# Side-chain substitutions in a minibinder against a Bacteroidota zinc protease

The target was an ATP-dependent zinc protease from Bacteroidota, possibly a single domain of it.

Target sequence: MAKKQVLKQTIGRAESVDLPDIGLNGLEAKVDTGAYSCSIHCHSVEKIEKEGKEFIRVTFIHPADKSKKEKVIILDTFSVKRIKNSFGHSEKRFMIKTNLEIFGKKYFTEFSLSNRENLRFPLLVGRKFLKARFVVDVSKYNQSLKFIKRKKKYNL

The starting binder had 68 residues arranged in three helices.

Starting sequence: MTPEEEEEYKDIALMVIEQIEDDGLDPYTPEGRKELRKKFDEQAELYGPKLRKFLLEFRDSFLKRLAQ

Computed backbone of the complex, before any changes:
Amino acid sequence: MAKKQVLKQTIGRAESVDLPDIGLNGLEAKVDTGAYSCSIHCHSVEKIEKEGKEFIRVTFIHPADKSKKEKVIILDTFSVKRIKNSFGHSEKRFMIKTNLEIFGKKYFTEFSLSNRENLRFPLLVGRKFLKARFVVDVSKYNQSLKFIKRKKKYNL
Amino acid sequence: MTPEEEEEYKDIALMVIEQIEDDGLDPYTPEGRKELRKKFDEQAELYGPKLRKFLLEFRDSFLKRLAQ
């Protein structure tokens, strides 16, 4: 008989998530075990200066928003890191830390910001986030929404 | 026990319930409740005294509520 194991939350190949502290909610996230870190695909990101202080201006167009209204986010806390792709090529990207909300819980998480258009998934969840927290089942999706719905069903 | 600990423990209990539903069983039926009791017992044995006690007490309260 196989050993009994402590339960670990199953996460599917795609999940609905929120970034509540920067007001990006209802995002489709791809669970990408080929990526180490998480990333946010945005319309543009640029460094700006005001009164001697540096900020980044991030422009996001929510894929589900049919009006294509731009959401502009100004952040005063960021860093730059060199990120390698799967082909060994590297580039510098802006990095931010903000809460990722999934399964009804917030996780303070680092994201690279990339300027990639026409992507189906505006957010990628990588192995650093997944490690020791989730079991990935590629046959499933929206497990976070199902978990939240089940919690309500049983008034838990 | 803190509210944060209680919420964490309830989430573990919810994962036990999820396993029963994923197996195609309805917790509101006698068959579903029987399997749910078994799953709670199996999981409780894997945890330390504080969480074990919570899961067994949760099991009893929850199963009673489902049977009403």
């Amino acid at each position: 008989m196989a050993k009994k194991q402590v339960l670990k939350q199953t996460i599917g190949r795609a999940e609905s998530v929120d970034l509540p502290d920067i007001g990006l909610n209802g995002l489709e996230a791809k669970v990408d075990t080929g990526a180490y870190s998480c990333s946010i695909h945005c319309h543009s990101v640029e460094k700006i200066e005001k009164e001697g202080k540096e900020f980044i201006r991030v422009t996001f167009i929510h894929p589900a928003d049919k009006s294509k209204k731009e959401k502009v986010i100004i952040l005063d806390t960021f860093s730059v890191k060199r990120i390698k792709n799967s082909f060994g090529h590297s580039e510098k990207r802006f990095m931010i830390k903000t809460n990722l909300e999934i399964f009804g819980k917030k996780y303070f998480t680092e994201f690279s910001l990339s300027n990639r258009e026409n992507l189906r998934f505006p957010l990628l969840v990588g192995r650093k986030f997944l490690k020791a927290r989730f079991v990935v089942d590629v046959s499933k999706y929206n497990q976070s929404l199902k978990f939240i719905k089940r919690k309500k069903k049983y008034n838990l | 026990m803190t509210p944060e600990e209680e919420e964490e423990y309830k989430d573990i209990a919810l994962m036990v319930i999820e396993q029963i539903e994923d197996d195609g069983l309805d917790p509101y039926t006698p068959e579903g409740r029987k399997e749910l009791r078994k799953k709670f017992d199996e999981q409780a044995e894997l945890y330390g005294p504080k969480l074990r006690k919570f899961l067994l007490e949760f099991r009893d309260s929850f199963l009673k509520r489902l049977a009403q």

The site joined the target's N-terminal loop, including Lys4, Val6 and Leu7, to its C-terminal helix and tail, including Phe147, Arg150, Lys151, Tyr154 and Leu156. Binder helix 1 spanned both regions, while helix 2 met the loop and helix 3 met the C-terminal end.

Every structure and outcome here was computed, and nothing was measured. Each variant was built on and compared with the reference, the best design up to that point.

## 1. p.Leu14Ala/p.Met15Phe

This variant was predicted to be strongly deleterious. Binder Leu14 had rested against target Phe147, Arg150 and Lys151, whereas alanine reached only Phe147. Phe15 kept methionine's contacts with target Leu7 and Gln9. Lost hydrophobic coverage at position 14 was a plausible cause, although the substitutions were not separated.

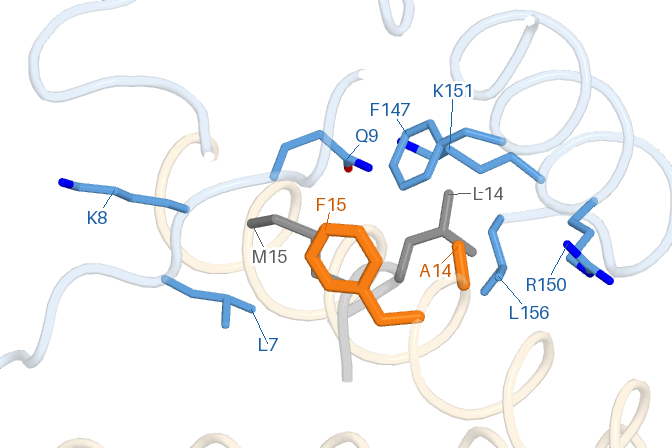
Binder p.Leu14Ala/p.Met15Phe near target Leu7, Gln9, Phe147, Arg150 and Lys151, with old side chains gray, new ones orange and target residues blue. Each close-up shows one of several predicted models, with close polar atoms joined by dashes; the text follows the consensus of the predictions, so the two can differ.

## 2. p.Tyr28Phe/p.Phe58Trp

The prediction for this pair was neutral, so it was not kept. Binder loop residue 28 still lay against target Tyr154 without its hydroxyl and also reached Lys153. In helix 3, Trp58 met target Leu156 as phenylalanine had. Both positions apparently tolerated another aromatic ring.

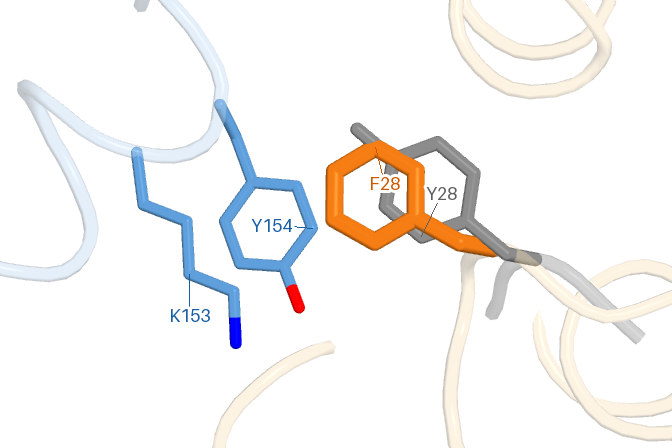
Binder p.Tyr28Phe beside target Lys153 and Tyr154.

## 3. p.Glu7Phe/p.Pro27Asn

These substitutions were computed to be highly unfavorable. In binder helix 1, Phe7 exchanged glutamate's salt bridge with target Lys151 for packing against Lys105. Asn27 hydrogen-bonded to target Tyr154, which proline had only grazed. That bond may not have offset the lost charge pair or the loss of proline's rigidity in the loop.

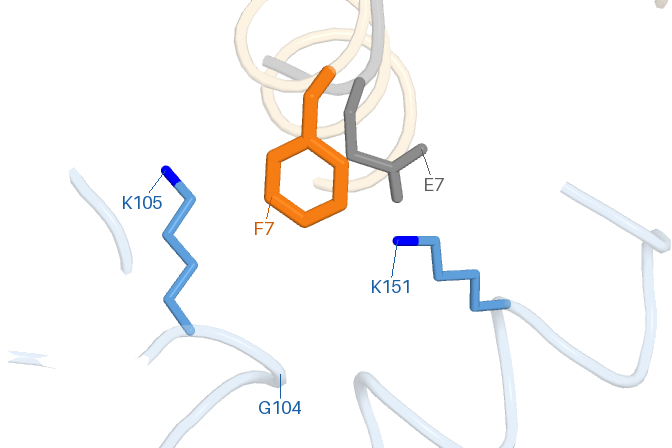
Binder p.Glu7Phe near target Lys105 and Lys151.

## 4. p.Gln19Met/p.Leu46Phe

This combination was predicted to be deleterious. Binder Gln19 had touched target Leu7, but methionine found no lasting partner. In helix 2, Phe46 kept leucine's contacts with target Lys4 and Gln5 but lost Val6. Binder Gln43 also lost its hydrogen bond to the target Gln5 backbone, suggesting a poorer fit along the N-terminal loop.

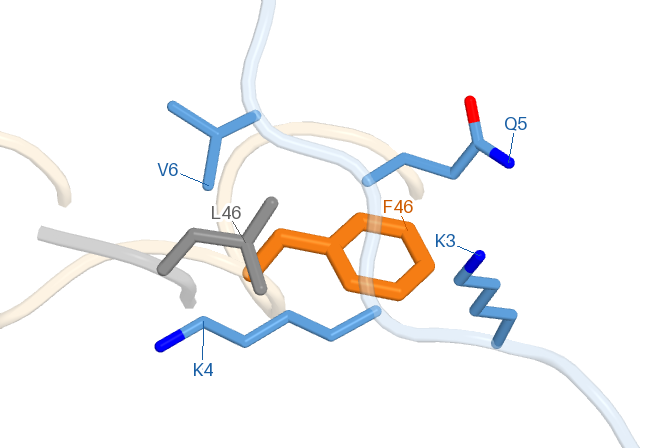
Binder p.Leu46Phe alongside target Lys4, Gln5 and Val6.

## 5. p.Val16Glu/p.Glu18Asp

The computed effect was strongly unfavorable. Binder Val16 had skimmed target Leu7 and Glu18 had leaned on target Arg150, but the variant could not be placed reliably, leaving its contacts unknown. Charge at a formerly hydrophobic position, or aspartate's low helix propensity, might have disturbed helix 1.

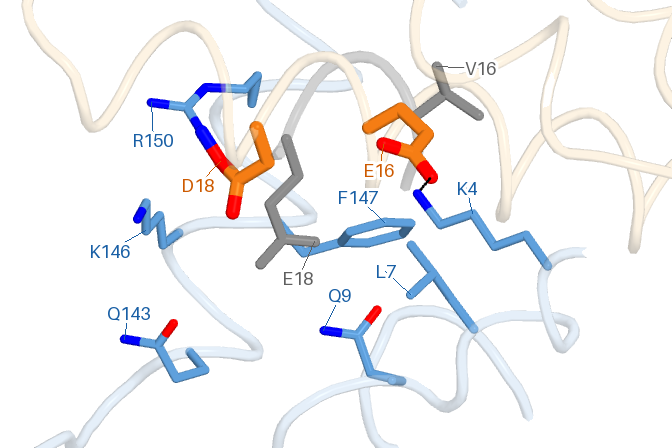
Binder p.Val16Glu/p.Glu18Asp with target Leu7, Phe147 and Arg150.

## 6. p.Val16Met/p.Phe62Val

This variant was predicted to be neutral and was set aside. Binder Met16, like valine, only brushed target Leu7. Val62 gave up phenylalanine's packing on target Tyr154 and scarcely reached Leu156. New contacts, including binder Pro27 with target Tyr154 and binder Arg65 with the target Asn155 backbone, may have compensated.

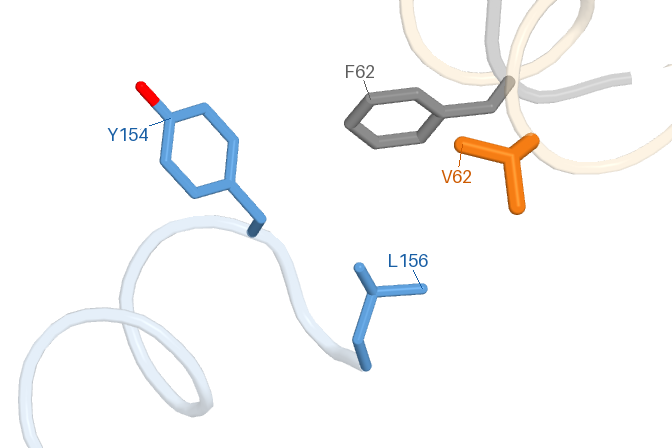
Binder p.Phe62Val near target Tyr154 and Leu156.

## 7. p.Asp11Glu/p.Val16Glu

A severely deleterious effect was predicted. Binder Asp11 had formed salt bridges with target Lys105 and Lys151 and touched Phe147, but no trustworthy binding arrangement emerged for the variant. Both designs carrying Glu16 had now behaved this way, whereas Met16 was tolerated. This implicated charge at position 16, although it was never tested alone.

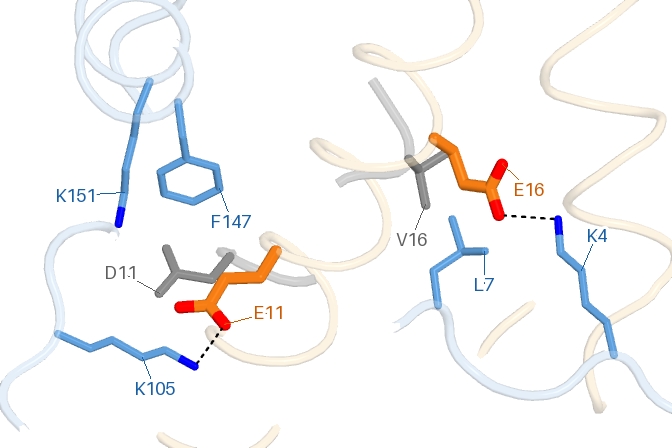
Binder p.Asp11Glu/p.Val16Glu with target Leu7, Lys105, Phe147 and Lys151.

## 8. p.Pro27Met/p.Tyr28Ile

Together, these loop substitutions were computed to be unfavorable. Binder Met27 remained as marginal to target Tyr154 as proline had been. Ile28 lost tyrosine's contact with that ring, as did binder Leu66. Since Phe28 had preserved the contact, position 28 seemed to need an aromatic side chain, though replacing proline could also have mattered.

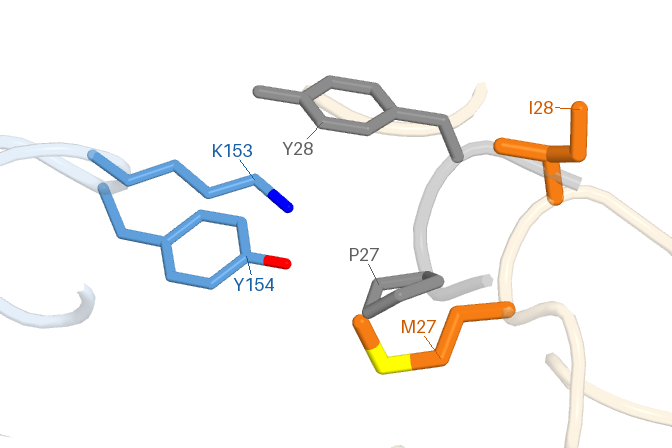
Binder p.Pro27Met/p.Tyr28Ile near target Lys153 and Tyr154.

## 9. p.Glu21Trp/p.Tyr47Trp

This pair was predicted to be highly deleterious. In binder helix 1, Trp21 still touched target Arg150 and hydrogen-bonded to Tyr154, but lost glutamate's packing on Tyr154 and its salt bridges with Arg150 and Lys153. Loop residue Trp47 met target Val6 as tyrosine had. Removing an acid from such basic surroundings was the likelier cause.

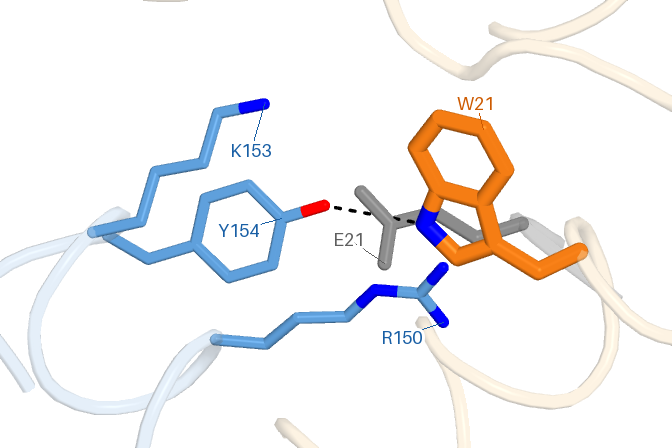
Binder p.Glu21Trp facing target Arg150, Lys153 and Tyr154.

## 10. p.Asp11Ser/p.Glu18Phe

The net effect was predicted to be neutral, and the reference stayed. Binder Ser11 lost aspartate's salt bridges and its contact with target Phe147. Phe18, however, spread over target Phe147, Arg150, Lys151 and Tyr154, where glutamate had met only Arg150. Broader packing may have balanced the lost charge pairing.

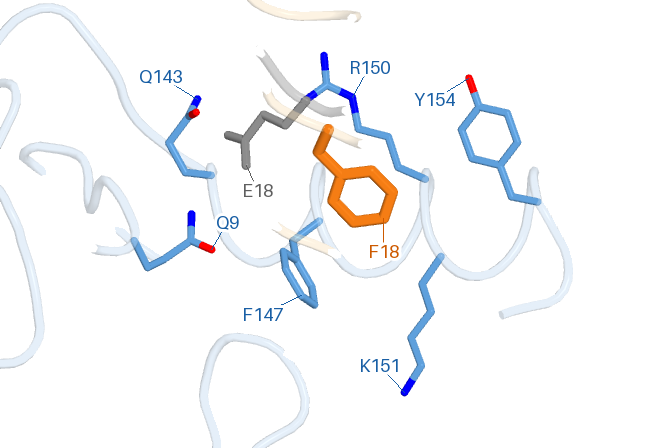
Binder p.Glu18Phe among target Phe147, Arg150, Lys151 and Tyr154.

## 11. p.Tyr28Phe/p.Glu42Tyr

This variant was computed to be neutral and was not retained. Binder Phe28 again contacted target Lys153 and Tyr154. In helix 2, Tyr42 lost glutamate's packing and salt bridge with target Lys4. That charge pair appeared dispensable, perhaps because it lay at the edge of the site.

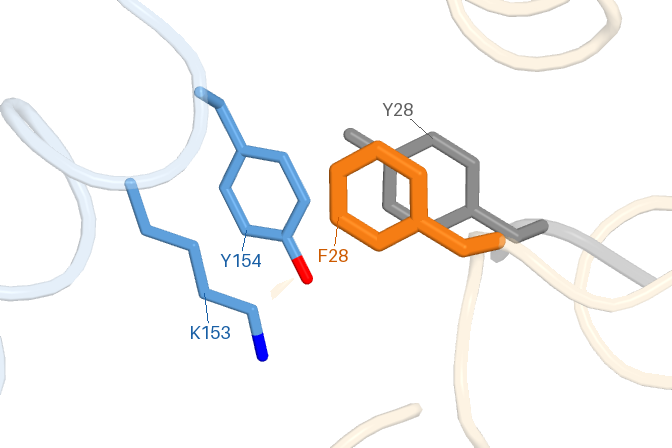
Binder p.Tyr28Phe next to target Lys153 and Tyr154.

## 12. p.Glu7Asp/p.Phe62Thr

The computed outcome was unfavorable. Binder Asp7 kept the negative charge but lost the salt bridge to target Lys151, presumably for lack of reach. Thr62 lost phenylalanine's contact with target Tyr154. Because Val62 had been tolerated, loss of the ring seemed an insufficient explanation, and either the shorter acid or threonine's polarity could have contributed.

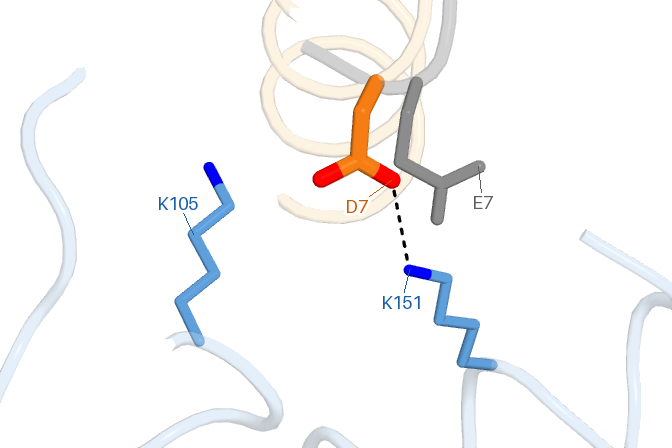
Binder p.Glu7Asp near target Lys105 and Lys151.

## 13. p.Met15Ile/p.Glu18Met

This pair was predicted to be beneficial and became the reference. Binder Ile15 kept methionine's contacts with target Leu7 and Gln9. Met18 extended glutamate's contact with target Arg150 to Lys146 and Phe147, and binder Asp22 gained a salt bridge with target Lys146. A flexible nonpolar chain plausibly suited the ring and the aliphatic stems of these basic residues, but neither substitution was isolated.

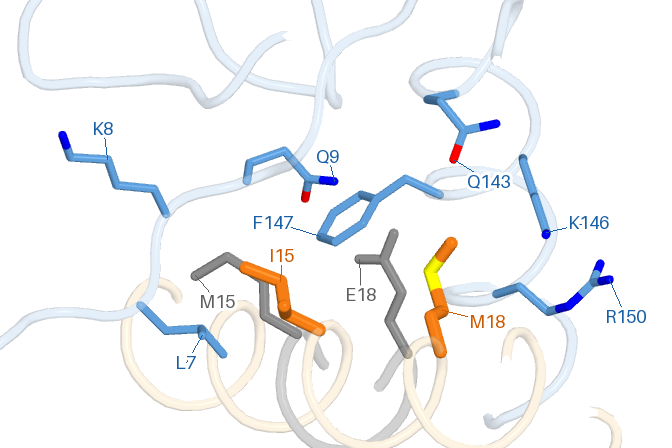
Binder p.Met15Ile/p.Glu18Met against target Leu7, Gln9, Lys146, Phe147 and Arg150.

## 14. p.Tyr47Thr/p.Arg65Tyr

These substitutions were predicted to be neutral and were not carried forward. Binder Thr47 retained little of tyrosine's contact with target Val6. In helix 3, Tyr65 lost arginine's hydrogen bond to the target Tyr154 backbone and only grazed Lys153. Neither original interaction appeared essential.

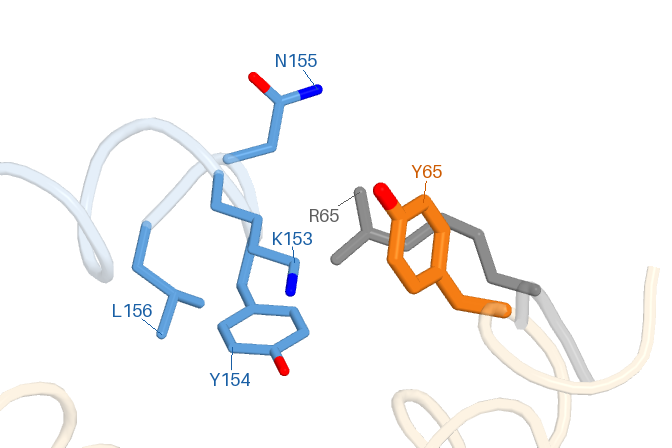
Binder p.Arg65Tyr near target Lys153, Tyr154 and Asn155.

## 15. p.Phe40Leu/p.Tyr47Arg

This variant was computed to be favorable, and it replaced the reference. Binder position 40, in helix 2, had no persistent target contact before or after. Arg47 lay against target Val6 as tyrosine had, and binder Phe62 gained contact with target Leu156. These small differences did not clearly explain the result, and altered packing within the binder remained a possibility.

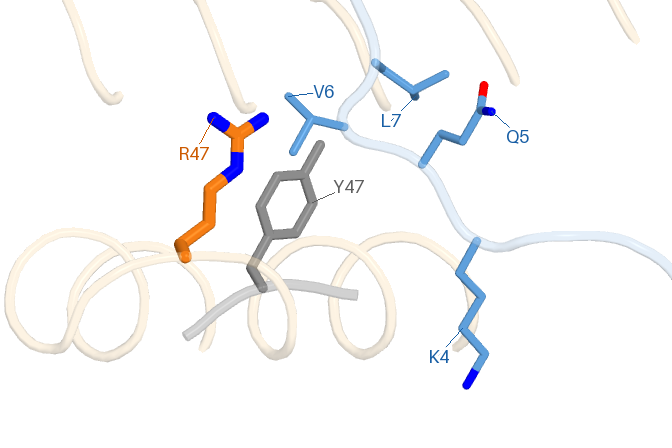
Binder p.Tyr47Arg beside target Gln5, Val6 and Leu7.

## 16. p.Leu14Val/p.Leu66Phe

A deleterious effect was predicted for this pair. Binder Val14 kept target Phe147 and Lys151 but lost Arg150 and Leu156, both of which leucine reached in the reference. Phe66 preserved leucine's contact with target Tyr154, while binder Glu21 lost its hydrogen bond and packing there. As with alanine, a smaller residue at position 14 seemed to underfill the interface.

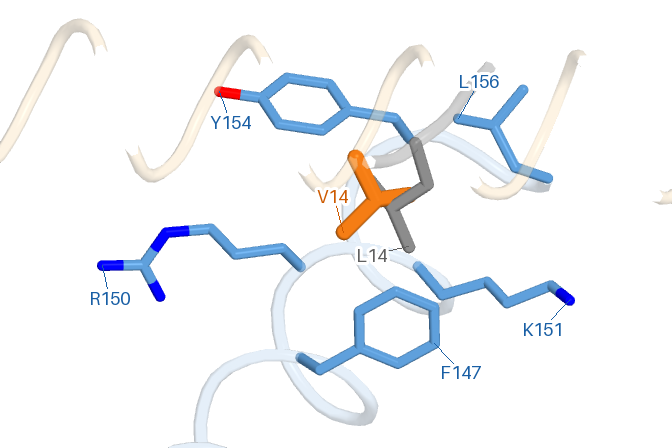
Binder p.Leu14Val among target Phe147, Arg150, Lys151 and Leu156.

## 17. p.Ile15Leu/p.Phe58Asp

This combination was computed to be unfavorable. Binder Leu15 touched target Leu7, Gln9 and Phe147, whereas isoleucine in the current reference touched only Gln9. Asp58, however, lost phenylalanine's contact with target Leu156. Since Trp58 had been tolerated, placing a charge at this hydrophobic position was the more likely cause.

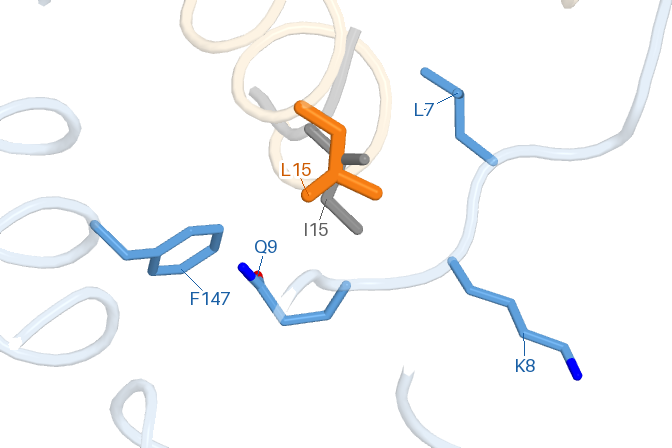
Binder p.Ile15Leu near target Leu7, Gln9 and Phe147.

## The final design

The best design was variant 15, carrying p.Met15Ile/p.Glu18Met/p.Phe40Leu/p.Tyr47Arg. Its substitutions were computed to be strongly favorable relative to the start, and its interface was predicted with confidence.

Final sequence: MTPEEEEEYKDIALIVIMQIEDDGLDPYTPEGRKELRKKLDEQAELRGPKLRKFLLEFRDSFLKRLAQ

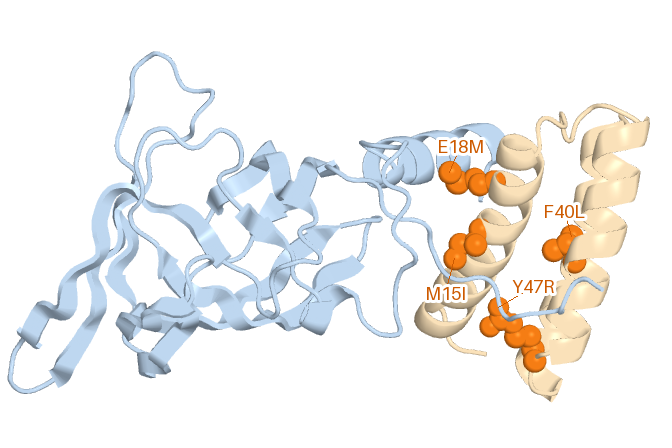
The final complex, with the target pale blue, the binder pale orange and side chains differing from the start as orange spheres.

## What the predictions favored at this target

The predictions favored a nonpolar center on binder helix 1, with leucine at 14 and methionine at 18 covering target Phe147 and the neighboring basic side chains, and isoleucine at 15 beside them. Around this center, binder Glu7, Asp11, Glu21 and Asp22 paired with the target's lysines and Arg150.

Near target Tyr154 and Leu156, the predictions favored aromatic residues at binder positions 28 and 58 and a nonpolar one at 62. Along the target's N-terminal loop, the best design used binder Gln43 for backbone hydrogen bonds and Leu46 for packing, together with the jointly introduced Leu40 and Arg47. Binder positions 42 and 65 appeared more permissive.

Because substitutions came in pairs, individual effects remained inferences. On that basis, the predictions argued against shrinking binder Leu14, placing acids at 16 or 58, enlarging Leu46, or replacing Glu7, Glu21 or Pro27.